Reading an antibody interface: which changes help against an Lrp/AsnC family regulator?

The target is an Lrp/AsnC family transcriptional regulator from Streptomyces, a kind of protein that binds DNA to control genes. The sequence used may be one domain of it.

Target sequence: MIRGYTAVIEDSRAGMLQAFIEIRLLGATDSDEIEGIAESIPEIEESHSIAGTSDALLKLRVRDVKHLQQVINAVRRTGKVEGTKTFIIMNTWTRATARAGTP

The binder is an antibody Fv, a heavy chain (H:) paired with a light chain (L:). Residues with no prefix belong to the target, and every chain is numbered sequentially from its first residue.

Starting design: VH: EVQLVESGGGLVQPGGSLRLSCVASGLTSNWYQMSWVRQAPGKGLEWVSAIVMETGTTYYSDSVKGRFTISRDSSMNTLYLQMDSLRVEDTAVYFCARGWVDILFGIPLLPLDFKYWGQGTLVTVSS VL: QSVVTQPPSVSAAPGQKVTISCSGGSFGDDDNEVSWYQQLPGTAPKLLIYDNDERASGIPDRFSGSKSGTSATLDITGLQTGDEADYYCGTWDYSLRAGVFGGGTKLTVL

Backbone model:
Amino acid sequence: MIRGYTAVIEDSRAGMLQAFIEIRLLGATDSDEIEGIAESIPEIEESHSIAGTSDALLKLRVRDVKHLQQVINAVRRTGKVEGTKTFIIMNTWTRATARAGTP
Amino acid sequence: EVQLVESGGGLVQPGGSLRLSCVASGLTSNWYQMSWVRQAPGKGLEWVSAIVMETGTTYYSDSVKGRFTISRDSSMNTLYLQMDSLRVEDTAVYFCARGWVDILFGIPLLPLDFKYWGQGTLVTVSS
Amino acid sequence: QSVVTQPPSVSAAPGQKVTISCSGGSFGDDDNEVSWYQQLPGTAPKLLIYDNDERASGIPDRFSGSKSGTSATLDITGLQTGDEADYYCGTWDYSLRAGVFGGGTKLTVL
């Protein structure tokens, strides 16, 4: 068995983490600031303004856990966020959509 | 606006006990850490203990481990420090302070960035 | 045991610049962020700088911080008599799971 290439394939996959960061804005911060936070941080792929106990859910992609910590710190450095909760995405399932051109 | 008010300081003999309180107001959530930081007369700052308010996870400096207990009430607006087996070197002004936190894999990220401080309460341990 | 070292005192004239140093083995870990605090006599500490170089809200830009290797600095320019205070650096040491402060530096404005 060639021992090296299985580990290389797994290393490539392990280097691509997806995560969610739930944020709560500081009390006086306008909810329009959420897009500004997302735009300032290149690793953030989506921002979702949400109703409930949190103000937004950010989806992001990073190389590893240390890079994820750097993104969390970048969110903190904006000075607009009271706190965060971070979740690693372990798996994603997506429902297929109808084919294009179906009237 | 966040405000922190300490109480419970006083004069106590070595081996005695005190319980400090810190009442927080102006908070919108429990997504933060609270710490106790002390300062002996004429000396520098010494971090004592921290609690992650949402999870209840606690941390202690080696100088107080086993003697002090940090806790919070069920309303999450009051922080306590139970100090047992007090020593003369525990004499200090005790501040409560609020800092930021993120919870990742159940491991809190606790940068030392205390934006909010109380005015302190004096604990004097002398025989 | 982590030790964070600061000079016990520094002084400079009004309008001048001062640099306060802070060093320790804990700072060699990139995860251990340095923060700086000002403590005026008889008052609680006030956060000046966090995450090595980010100014806290309301802190004027004449205060600046940096970190390199095992050393960090706080620069104060345009010194004012109101800047006379004790200054502390600190970090959360993730390997020790503890907060660590430097011994403090007394700034005198002459």
């Amino acid at each position: 068995m060639i021992r090296g290439y299985t580990a290389v394939i797994e290393d490539s996959r392990a280097g691509m983490l997806q995560a969610f960061i739930e944020i709560r804005l500081l009390g006086a911060t306008d909810s329009d600031e959420i897009e500004g936070i997302a735009e300032s941080i290149p690793e953030i792929e989506e921002s979702h303004s949400i109703a409930g106990t949190s103000d937004a859910l950010l989806k992001l992609r990073v190389r590893d856990v240390k890079h994820l910590q750097q993104v969390i710190n970048a969110v903190r450095r904006t000075g607009k966020v009271e706190g965060t909760k971070t979740f690693i995405i372990m798996n994603t399932w997506t429902r297929a959509t109808a084919r294009a051109g179906t009237p | 606006e966040v405000q922190l008010v300490e109480s419970g300081g006083g004069l106590v003999q070595p081996g005695g006990s005190l319980r400090l309180s810190c009442v927080a107001s102006g908070l919108t959530s429990n997504w933060y850490q609270m710490s106790w930081v002390r300062q002996a007369p004429g000396k520098g700052l010494e971090w004592v203990s921290a609690i992650v308010m949402e999870t209840g996870t606690t941390y202690y400096s080696d100088s107080v481990k086993g003697r002090f207990t940090i806790s919070r009430d069920s309303s999450m607006n009051t922080l306590y420090l139970q100090m047992d087996s007090l020593r003369v070197e525990d004499t200090a002004v005790y501040f409560c302070a609020r800092g930021w936190v993120d919870i990742l894999f159940g491991i809190p990220l606790l940068p030392l960035d205390f934006k909010y401080w109380g005015q302190g309460t004096l604990v004097t341990v002398s025989s | 045991q982590s030790v964070v070292t600061q000079p016990p005192s520094v002084s400079a004239a009004p309008g001048q610049k001062v640099t306060i140093s802070c060093s320790g083995g804990s700072f060699g870990d990139d995860d251990n962020e340095v923060s700086w605090y000002q403590q005026l006599p008889g008052t609680a500490p006030k956060l000046l700088i966090y995450d090595n170089d980010e100014r806290a809200s309301g802190i004027p830009d004449r205060f600046s911080g940096s970190k390199s290797g095992t050393s960090a600095t706080l620069d104060i320019t345009g010194l004012q008599t109101g800047d006379e205070a004790d200054y502390y650096c600190g970090t959360w040491d993730y390997s020790l799971r503890a907060g660590v402060f430097g011994g403090g530096t007394k700034l005198t404005v002459l």

In the starting design, the heavy chain lies along a target strand running from Gly83 to Ile88. H:Trp31 and H:Trp100 cover its beginning, H:Asp102 and H:Ile103 hydrogen bond with Thr84 and Thr86, and H:Phe105 reaches Ile88. H:Arg98 pairs with Glu82. The light chain sits over a helix, where its acids L:Glu33, L:Asp51, L:Asp53 and L:Glu54 face Arg76 and Arg77. Structures and outcomes alike are computed, not measured, so any binding effect described here could be wrong.

Problem: The first design puts arginine in place of H:Ser29, phenylalanine in place of H:Val101, tyrosine in place of H:Phe105 and lysine in place of L:Asp51. H:Ser29 hydrogen bonds with Glu82, H:Val101 grazes Gly83 and Thr84, H:Phe105 rests on Ile88, and L:Asp51 forms a salt bridge with Arg77. What happens to binding?

Solution: Predicted binding is far weaker, and the starting design remains the best design so far. The model offers no reliable contacts for the new residues. One likely contributor is L:Lys51, which brings positive charge to a patch that already holds Arg76 and Arg77.

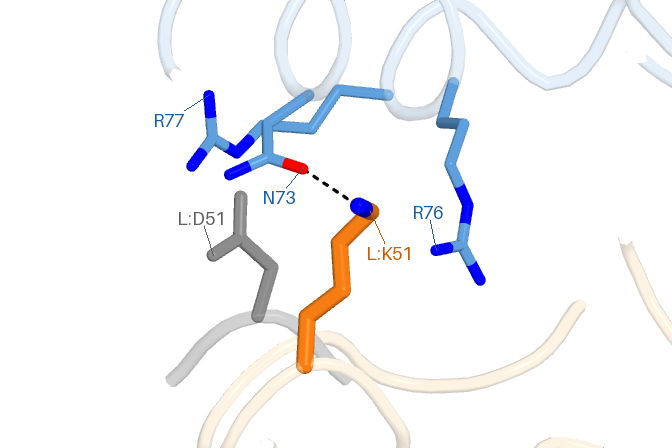
Lysine in place of L:Asp51, near target residues Asn73, Arg76 and Arg77; the old side chain is gray, the new one orange and the target's residues blue. Each close-up shows one of several predicted models, with close polar atoms joined by dashes; the description keeps to bonds found in a majority of the models.

Problem: Now serine replaces H:Thr28, arginine replaces H:Ser29, tyrosine replaces L:Asp31 and glutamine replaces L:Asp51. H:Thr28 and H:Ser29 both hydrogen bond with Glu82, L:Asp31 only brushes Lys66 and Gln69, and L:Asp51 bridges to Arg77. Does this set help?

Solution: This design is predicted to bind worse, so the best design so far is unchanged. Its contacts can't be read with confidence. Glutamine is polar but uncharged, so losing the attraction between L:Asp51 and Arg77 may be part of the cost.

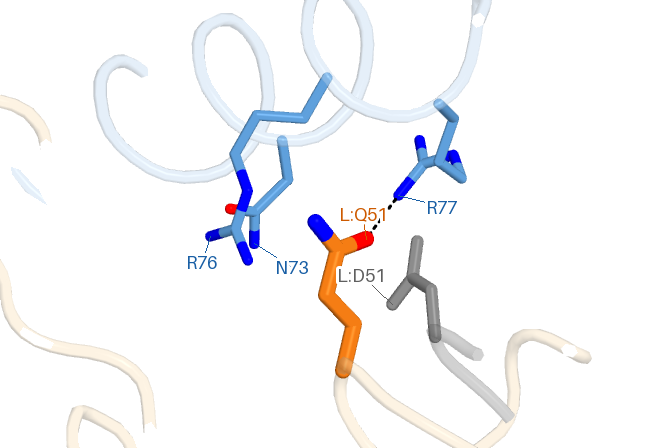
Glutamine in place of L:Asp51, near target residues Asn73, Arg76 and Arg77.

Problem: The next design has valine in place of H:Glu54, asparagine in place of H:Val101, isoleucine in place of H:Leu109 and aspartate in place of L:Glu54. H:Glu54 forms a salt bridge with Lys85, H:Val101 has slight contact with Gly83 and Thr84, H:Leu109 rests on Gln69 and Ile72, and L:Glu54 bridges to Arg77. How much do these mutations matter?

Solution: Together they are predicted to be very harmful, and the best design so far stands. The new contacts are not dependable. Valine can't form a salt bridge with Lys85, which may account for some of the loss, but the four mutations can't be separated.

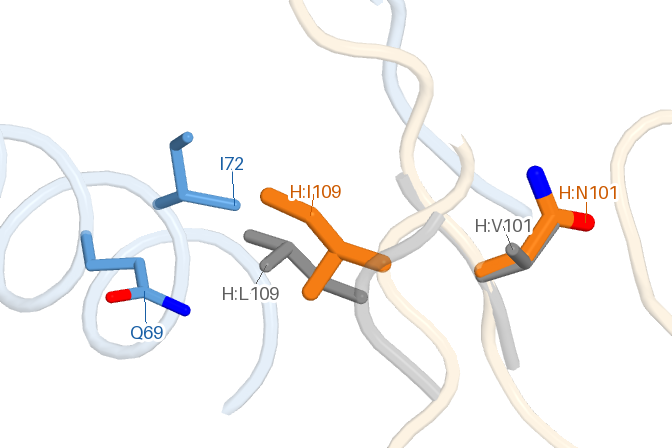
Isoleucine in place of H:Leu109 and asparagine in place of H:Val101, near target residues Gln69 and Ile72.

Problem: Here serine replaces H:Trp31, lysine replaces H:Trp100, valine replaces H:Asp102 and tryptophan replaces L:Asp51. The two heavy-chain tryptophans cover Glu82, Gly83, Thr84 and their neighbors, H:Asp102 hydrogen bonds with Thr84 and Thr86, and L:Asp51 bridges to Arg77. Can the interface absorb all this?

Solution: The prediction is much weaker binding, and the best design so far is kept. No trustworthy contacts emerge. The set removes two large aromatic surfaces and two acids at once, so a broad loss of contact is a reasonable inference.

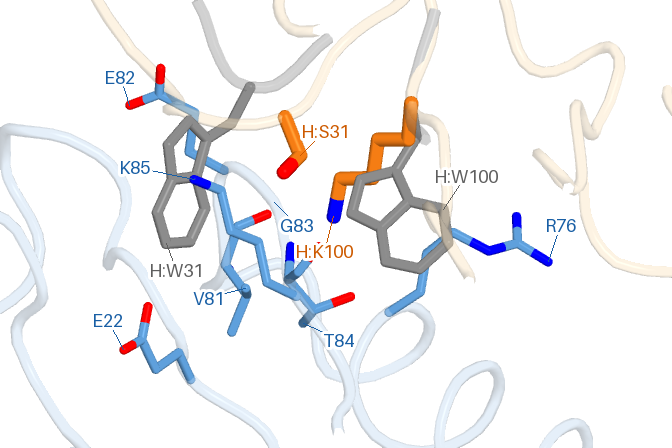
Serine in place of H:Trp31 and lysine in place of H:Trp100, laid onto the earlier design's pose, near target residues Glu22, Arg76, Val81, Glu82, Gly83, Thr84 and Lys85.

Problem: This design carries a single mutation, glutamine in place of H:Phe105. The phenylalanine rests on Ile88 at the far end of the strand. Is a polar side chain acceptable there?

Solution: Predicted binding is stronger, and this becomes the best design so far. H:Gln105 still lies against Phe87 and Ile88, its side chain hydrogen bonds with the backbone of Ile88, and its backbone pairs with that of Thr86. Glutamine probably suits the spot because it can fill space and hydrogen bond too.

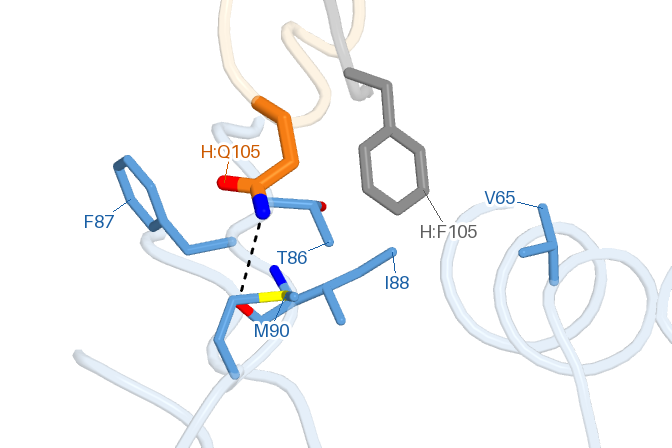
Glutamine in place of H:Phe105, near target residues Val65, Thr86, Phe87, Ile88 and Met90.

Problem: Starting now from the design with H:Gln105, aspartate replaces H:Asn30, threonine replaces H:Asp102, phenylalanine replaces H:Gln105 and valine replaces H:Ile107. H:Asn30 and H:Ile107 have no steady contact, while H:Asp102 and H:Gln105 both hydrogen bond with the strand. What does the set do?

Solution: It is predicted to bind far worse, so H:Gln105 and the rest stay. H:Phe105 touches Tyr5 and Ile88, and H:Val107 gains contact with Met1 and Tyr5, but H:Thr102 keeps only Ile72. Lost hydrogen bonds to the strand may outweigh the added greasy contact.

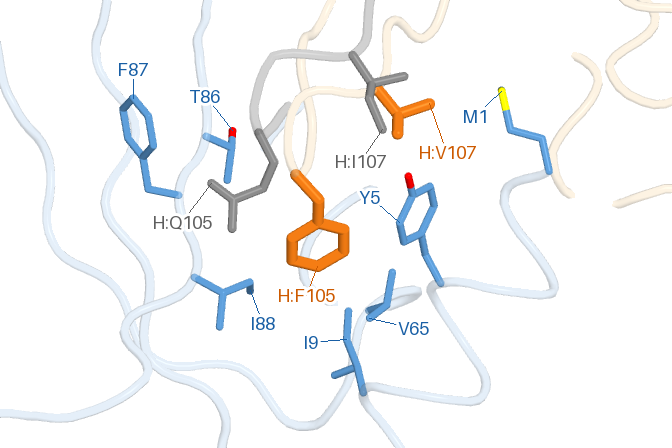
Phenylalanine in place of H:Gln105 and valine in place of H:Ile107, near target residues Met1, Tyr5, Ile9, Val65, Thr86, Phe87 and Ile88.

Problem: Arginine takes the place of both H:Ser29 and H:Glu54, phenylalanine that of H:Pro111 and aspartate that of L:Glu54. H:Ser29 touches Arg24 and Glu82, H:Glu54 bridges to Lys85, H:Pro111 rests on Arg76, and L:Glu54 bridges to Arg77. Which way does binding move?

Solution: Hardly at all, by prediction, and the best design so far is retained. H:Arg29 forms a salt bridge with Asp55 but sits near the like-charged Arg24. H:Arg54 has no steady contact, while H:Phe111 and L:Asp54 keep their predecessors' partners. Gains and losses may roughly cancel.

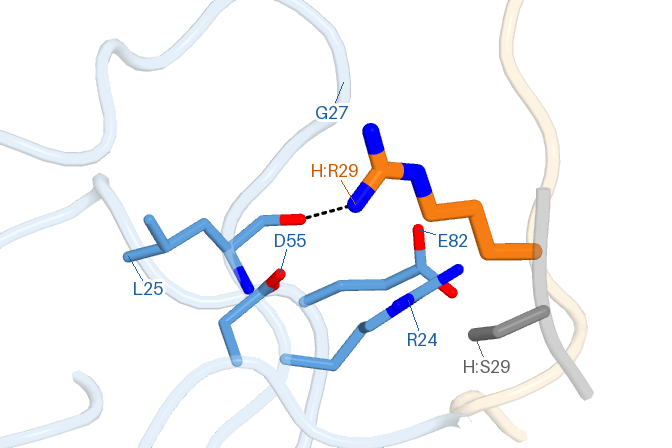
Arginine in place of H:Ser29, near target residues Arg24, Leu25, Gly27, Asp55 and Glu82.

Problem: Another single mutation puts lysine in place of H:Gln105, which contacts Phe87 and Ile88 and hydrogen bonds with Thr86 and Ile88. Would a longer, charged side chain do as well?

Solution: The lysine is predicted to diminish binding, so the glutamine remains. H:Lys105 has only a faint contact with Thr86, and H:Arg98 also loses its salt bridge with Glu82. A positive charge is probably a poor match for the greasy Phe87 and Ile88.

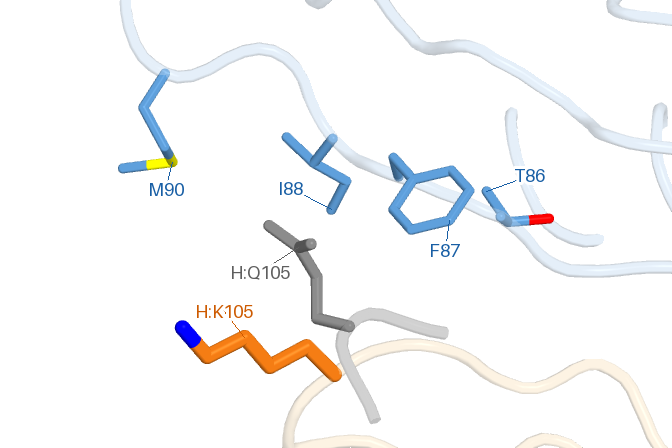
Lysine in place of H:Gln105, near target residues Thr86, Phe87, Ile88 and Met90.

Problem: Tyrosine replaces H:Glu54, glycine replaces L:Asp30, serine replaces L:Asp51 and glutamate replaces L:Asp53. The old residues are all acids, forming salt bridges with Lys85, Lys66, Arg76 and Arg77. How well does the design manage without them?

Solution: Badly, according to the prediction: binding is far weaker, and the best design so far holds. H:Tyr54 still touches Lys85 and L:Ser51 hydrogen bonds with Arg76, but L:Gly30 and L:Glu53 have no steady contact. Losing so much negative charge opposite basic residues is the likeliest explanation.

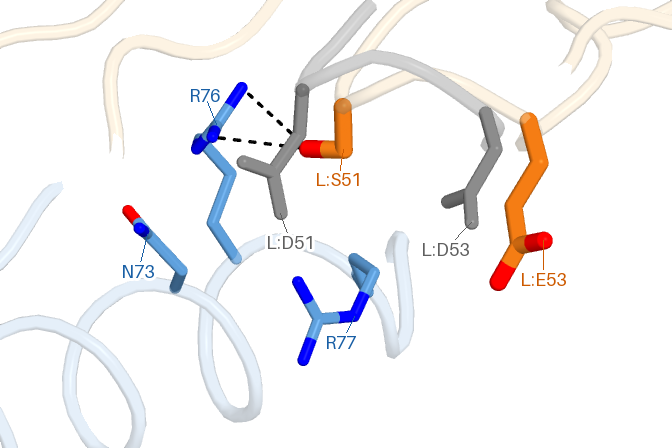
Serine in place of L:Asp51 and glutamate in place of L:Asp53, near target residues Asn73, Arg76 and Arg77.

Problem: Glycine now replaces H:Ser29, glutamine replaces H:Arg98, threonine replaces H:Pro111 and isoleucine replaces L:Tyr50. H:Ser29 and H:Arg98 both bond with Glu82, while H:Pro111 and L:Tyr50 rest on Arg76. Does trimming these contacts cost anything?

Solution: The set is predicted to be close to harmless, but it brings no gain and is not carried forward. H:Gln98 loses Glu82 and L:Ile50 has little contact, yet H:Thr111 hydrogen bonds with Arg76 and the backbones of H:Gly29, H:Asn30 and H:Trp31 hydrogen bond with Glu82. These may compensate.

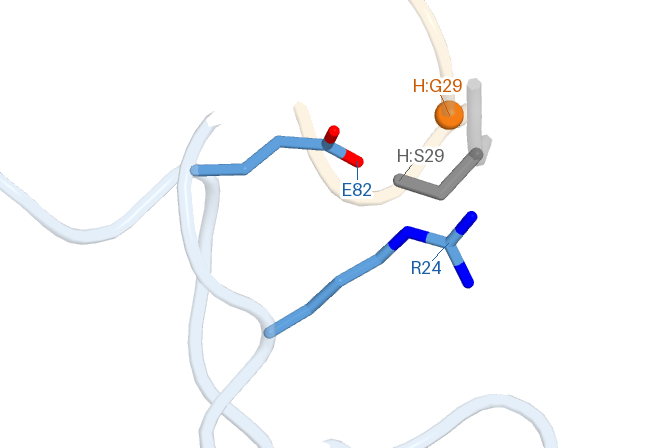
Glycine in place of H:Ser29, near target residues Arg24 and Glu82.

Problem: Lysine replaces H:Thr28, glutamate replaces L:Asp31, and asparagine replaces both L:Asp53 and L:Glu54. H:Thr28 hydrogen bonds with Glu82, L:Asp31 bridges to Arg3, and the other two acids bridge to Arg77. What is the net effect?

Solution: Predicted binding is about the same, and the best design so far stays in place. H:Lys28 and L:Glu31 make only passing contact. L:Asn53 hydrogen bonds with Arg77 and L:Asn54 lies against it, so polar contact may partly stand in for charge here.

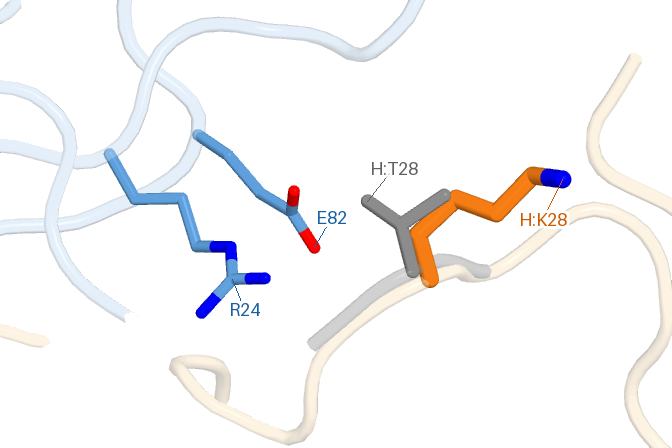
Lysine in place of H:Thr28, near target residues Arg24 and Glu82.

Problem: Isoleucine replaces H:Trp31, phenylalanine replaces H:Trp100, and glutamate replaces both H:Pro111 and L:Asp51. The tryptophans spread over the start of the strand, H:Pro111 rests on Arg76, and L:Asp51 bridges to Arg76 and Arg77. Do the smaller greasy side chains and the shifted acids pay off?

Solution: This design is predicted to bind better, and all four mutations are carried forward. The backbone of H:Ile31 now pairs with Gly83, and that of H:Val101 with Thr84. H:Phe100 still covers Glu82 and Gly83, H:Glu111 lies against Arg76, and L:Glu51 keeps both salt bridges. Less bulk may let the backbones come closer, though no single mutation can be credited.

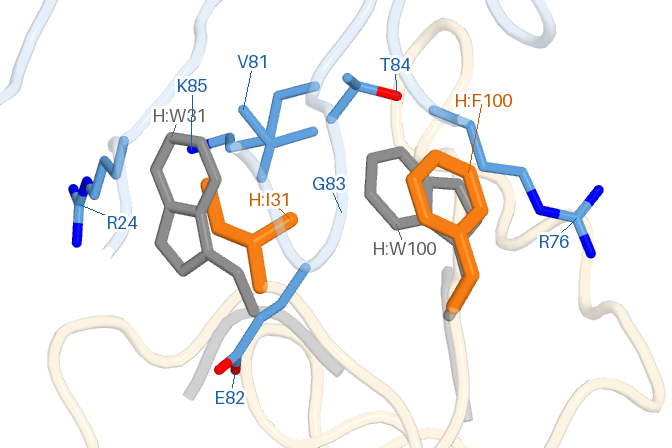
Isoleucine in place of H:Trp31 and phenylalanine in place of H:Trp100, near target residues Arg24, Arg76, Val81, Glu82, Gly83, Thr84 and Lys85.

Problem: From that design, phenylalanine replaces H:Leu112, asparagine replaces L:Asp31, aspartate returns in place of L:Glu51 and tryptophan replaces L:Glu54. H:Leu112 has no steady contact, L:Asp31 brushes Gln69, L:Glu51 bridges to Arg76 and Arg77, and L:Glu54 lies against Arg77. Is this an improvement?

Solution: The set is predicted to boost binding, and it becomes the best design so far. L:Asp51 keeps both salt bridges and hydrogen bonds with Asn73. L:Trp54 covers Arg77, and its side chain hydrogen bonds with that residue's backbone. The broad aromatic surface plausibly helps, but the mutations came together; H:Phe112 and L:Asn31 show no new contact.

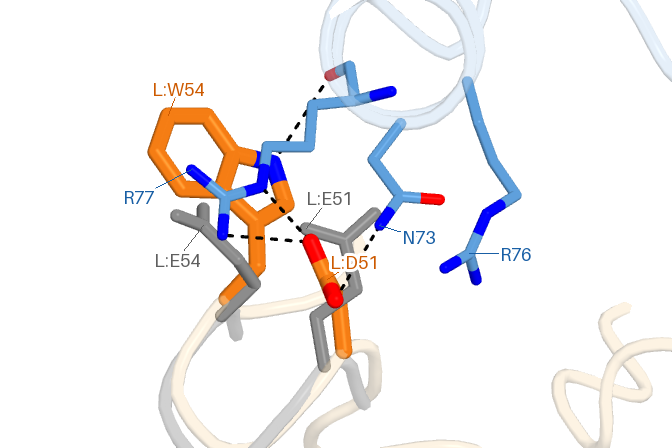
Aspartate in place of L:Glu51 and tryptophan in place of L:Glu54, near target residues Asn73, Arg76 and Arg77.

Problem: One mutation, leucine in place of H:Arg98, removes a salt bridge with Glu82. How much is that bridge worth?

Solution: Little, by this prediction: binding is about the same, and H:Arg98 is kept. H:Leu98 has no steady contact, and L:Asp51 and L:Asp53 lose some of theirs too. The contacts alone don't explain why the result holds level.

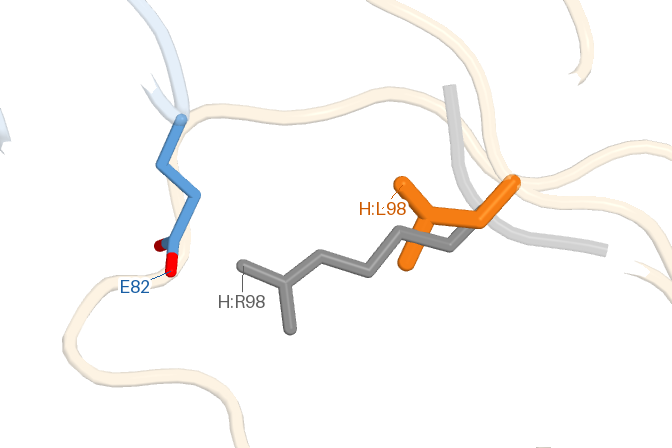
Leucine in place of H:Arg98, near target residue Glu82.

Problem: Arginine in place of L:Tyr94 is the only mutation here. The tyrosine has no steady contact with the target. Does the added charge matter?

Solution: The mutation is predicted to be harmless, with no real change, and the best design so far keeps its tyrosine. L:Arg94 doesn't reach the target either, which fits the flat result.

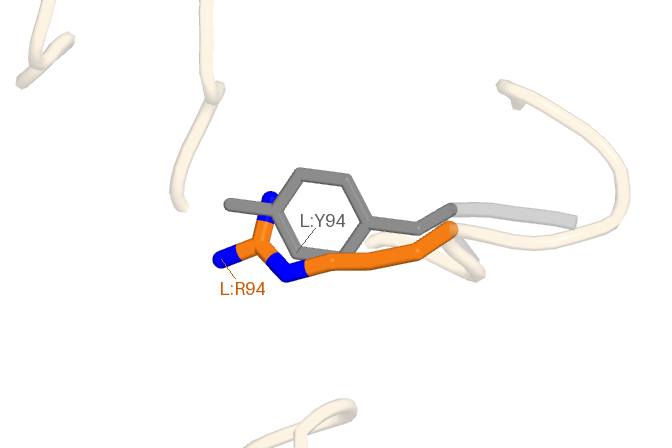
Arginine in place of L:Tyr94, with no target residue close enough to be drawn.

Problem: Isoleucine replaces H:Phe100, arginine replaces H:Leu104, threonine replaces H:Leu109 and glutamate replaces L:Asp29. H:Phe100 covers Ile72, Arg76 and Glu82 to Thr84, H:Leu104 rests on Thr86 and Ile88, H:Leu109 skims Ile2, and L:Asp29 bridges to Arg3. Will the interface hold?

Solution: Predicted binding is far weaker, and the best design so far is untouched. The new contacts are unclear. Charge at H:104, beside the greasy Ile88, is a plausible part of the trouble.

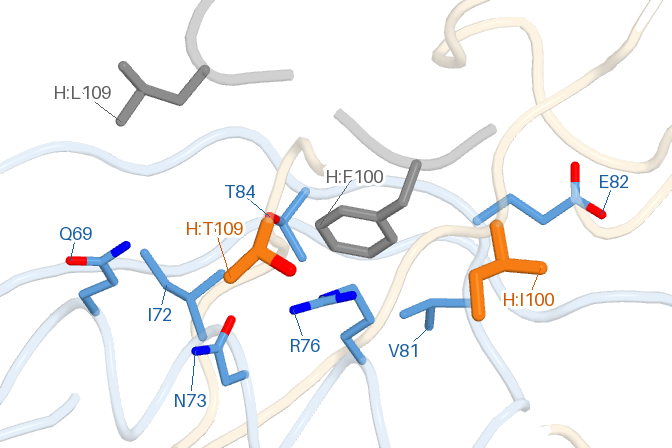
Isoleucine in place of H:Phe100 and threonine in place of H:Leu109, laid onto the earlier design's pose, near target residues Gln69, Ile72, Asn73, Arg76, Val81, Glu82 and Thr84.

Problem: Glutamine replaces H:Thr28, histidine replaces H:Val101, asparagine replaces H:Leu104 and lysine replaces H:Tyr116. The backbones of H:Thr28 and H:Val101 hydrogen bond with Arg24 and Thr84, H:Leu104 rests on Thr86 and Ile88, and H:Tyr116 bonds with Glu82. What follows?

Solution: The set is predicted to be severely harmful and is not kept. Its contacts can't be settled. Asparagine is smaller and more polar than leucine, so weaker contact with Ile88 may contribute.

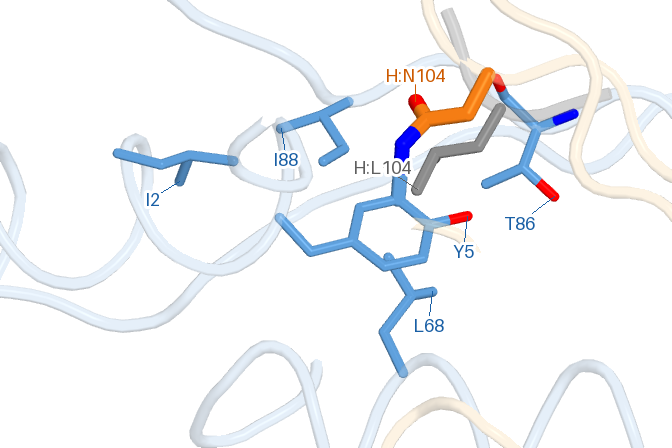
Asparagine in place of H:Leu104, near target residues Ile2, Tyr5, Leu68, Thr86 and Ile88.

The overall best is therefore the design that gained H:Gln105, then H:Ile31, H:Phe100 and H:Glu111, then H:Phe112, L:Asn31 and L:Trp54, with L:Asp51 restored. Its predicted binding is far stronger than the starting design's.

Final design: VH: EVQLVESGGGLVQPGGSLRLSCVASGLTSNIYQMSWVRQAPGKGLEWVSAIVMETGTTYYSDSVKGRFTISRDSSMNTLYLQMDSLRVEDTAVYFCARGFVDILQGIPLLEFDFKYWGQGTLVTVSS VL: QSVVTQPPSVSAAPGQKVTISCSGGSFGDDNNEVSWYQQLPGTAPKLLIYDNDWRASGIPDRFSGSKSGTSATLDITGLQTGDEADYYCGTWDYSLRAGVFGGGTKLTVL

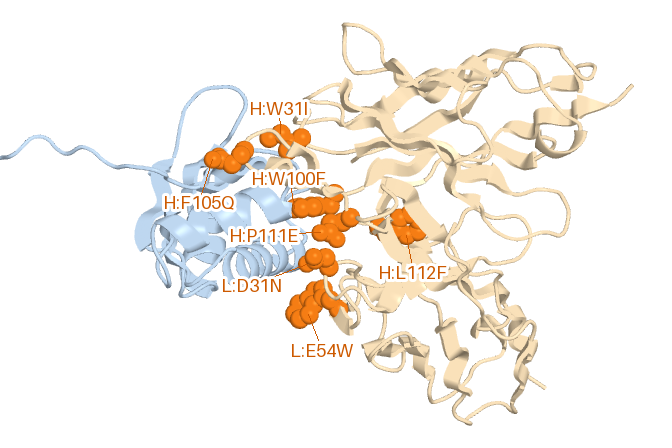
The whole final complex, with the target in pale blue, the binder in pale orange and the side chains that differ from the start as orange spheres.

What does this target want from a binder? Along the strand from Gly83 to Ile88, the predictions favor backbone pairing plus side chains matched to each spot. The clearest case is H:105, where single mutations favor glutamine over both phenylalanine and lysine. Isoleucine at H:31 and phenylalanine at H:100 belong to a better design, while serine and lysine there appear in a much worse one. Leucine at H:104 and aspartate at H:102 look worth keeping, since every set that replaced them did far worse, though never alone.

Over the helix, Arg76 and Arg77 call for acids. At L:51, aspartate and glutamate both appear in improved designs, while lysine, glutamine, tryptophan and serine appear only in weaker ones. Glutamate at H:111 and tryptophan at L:54 also came with gains, each in company. Other places look forgiving: leucine at H:98 and arginine at L:94 changed little on their own. The predictions advise against placing positive charge by Arg76 and Arg77 or beside Phe87 and Ile88, and against stripping away several acids at once.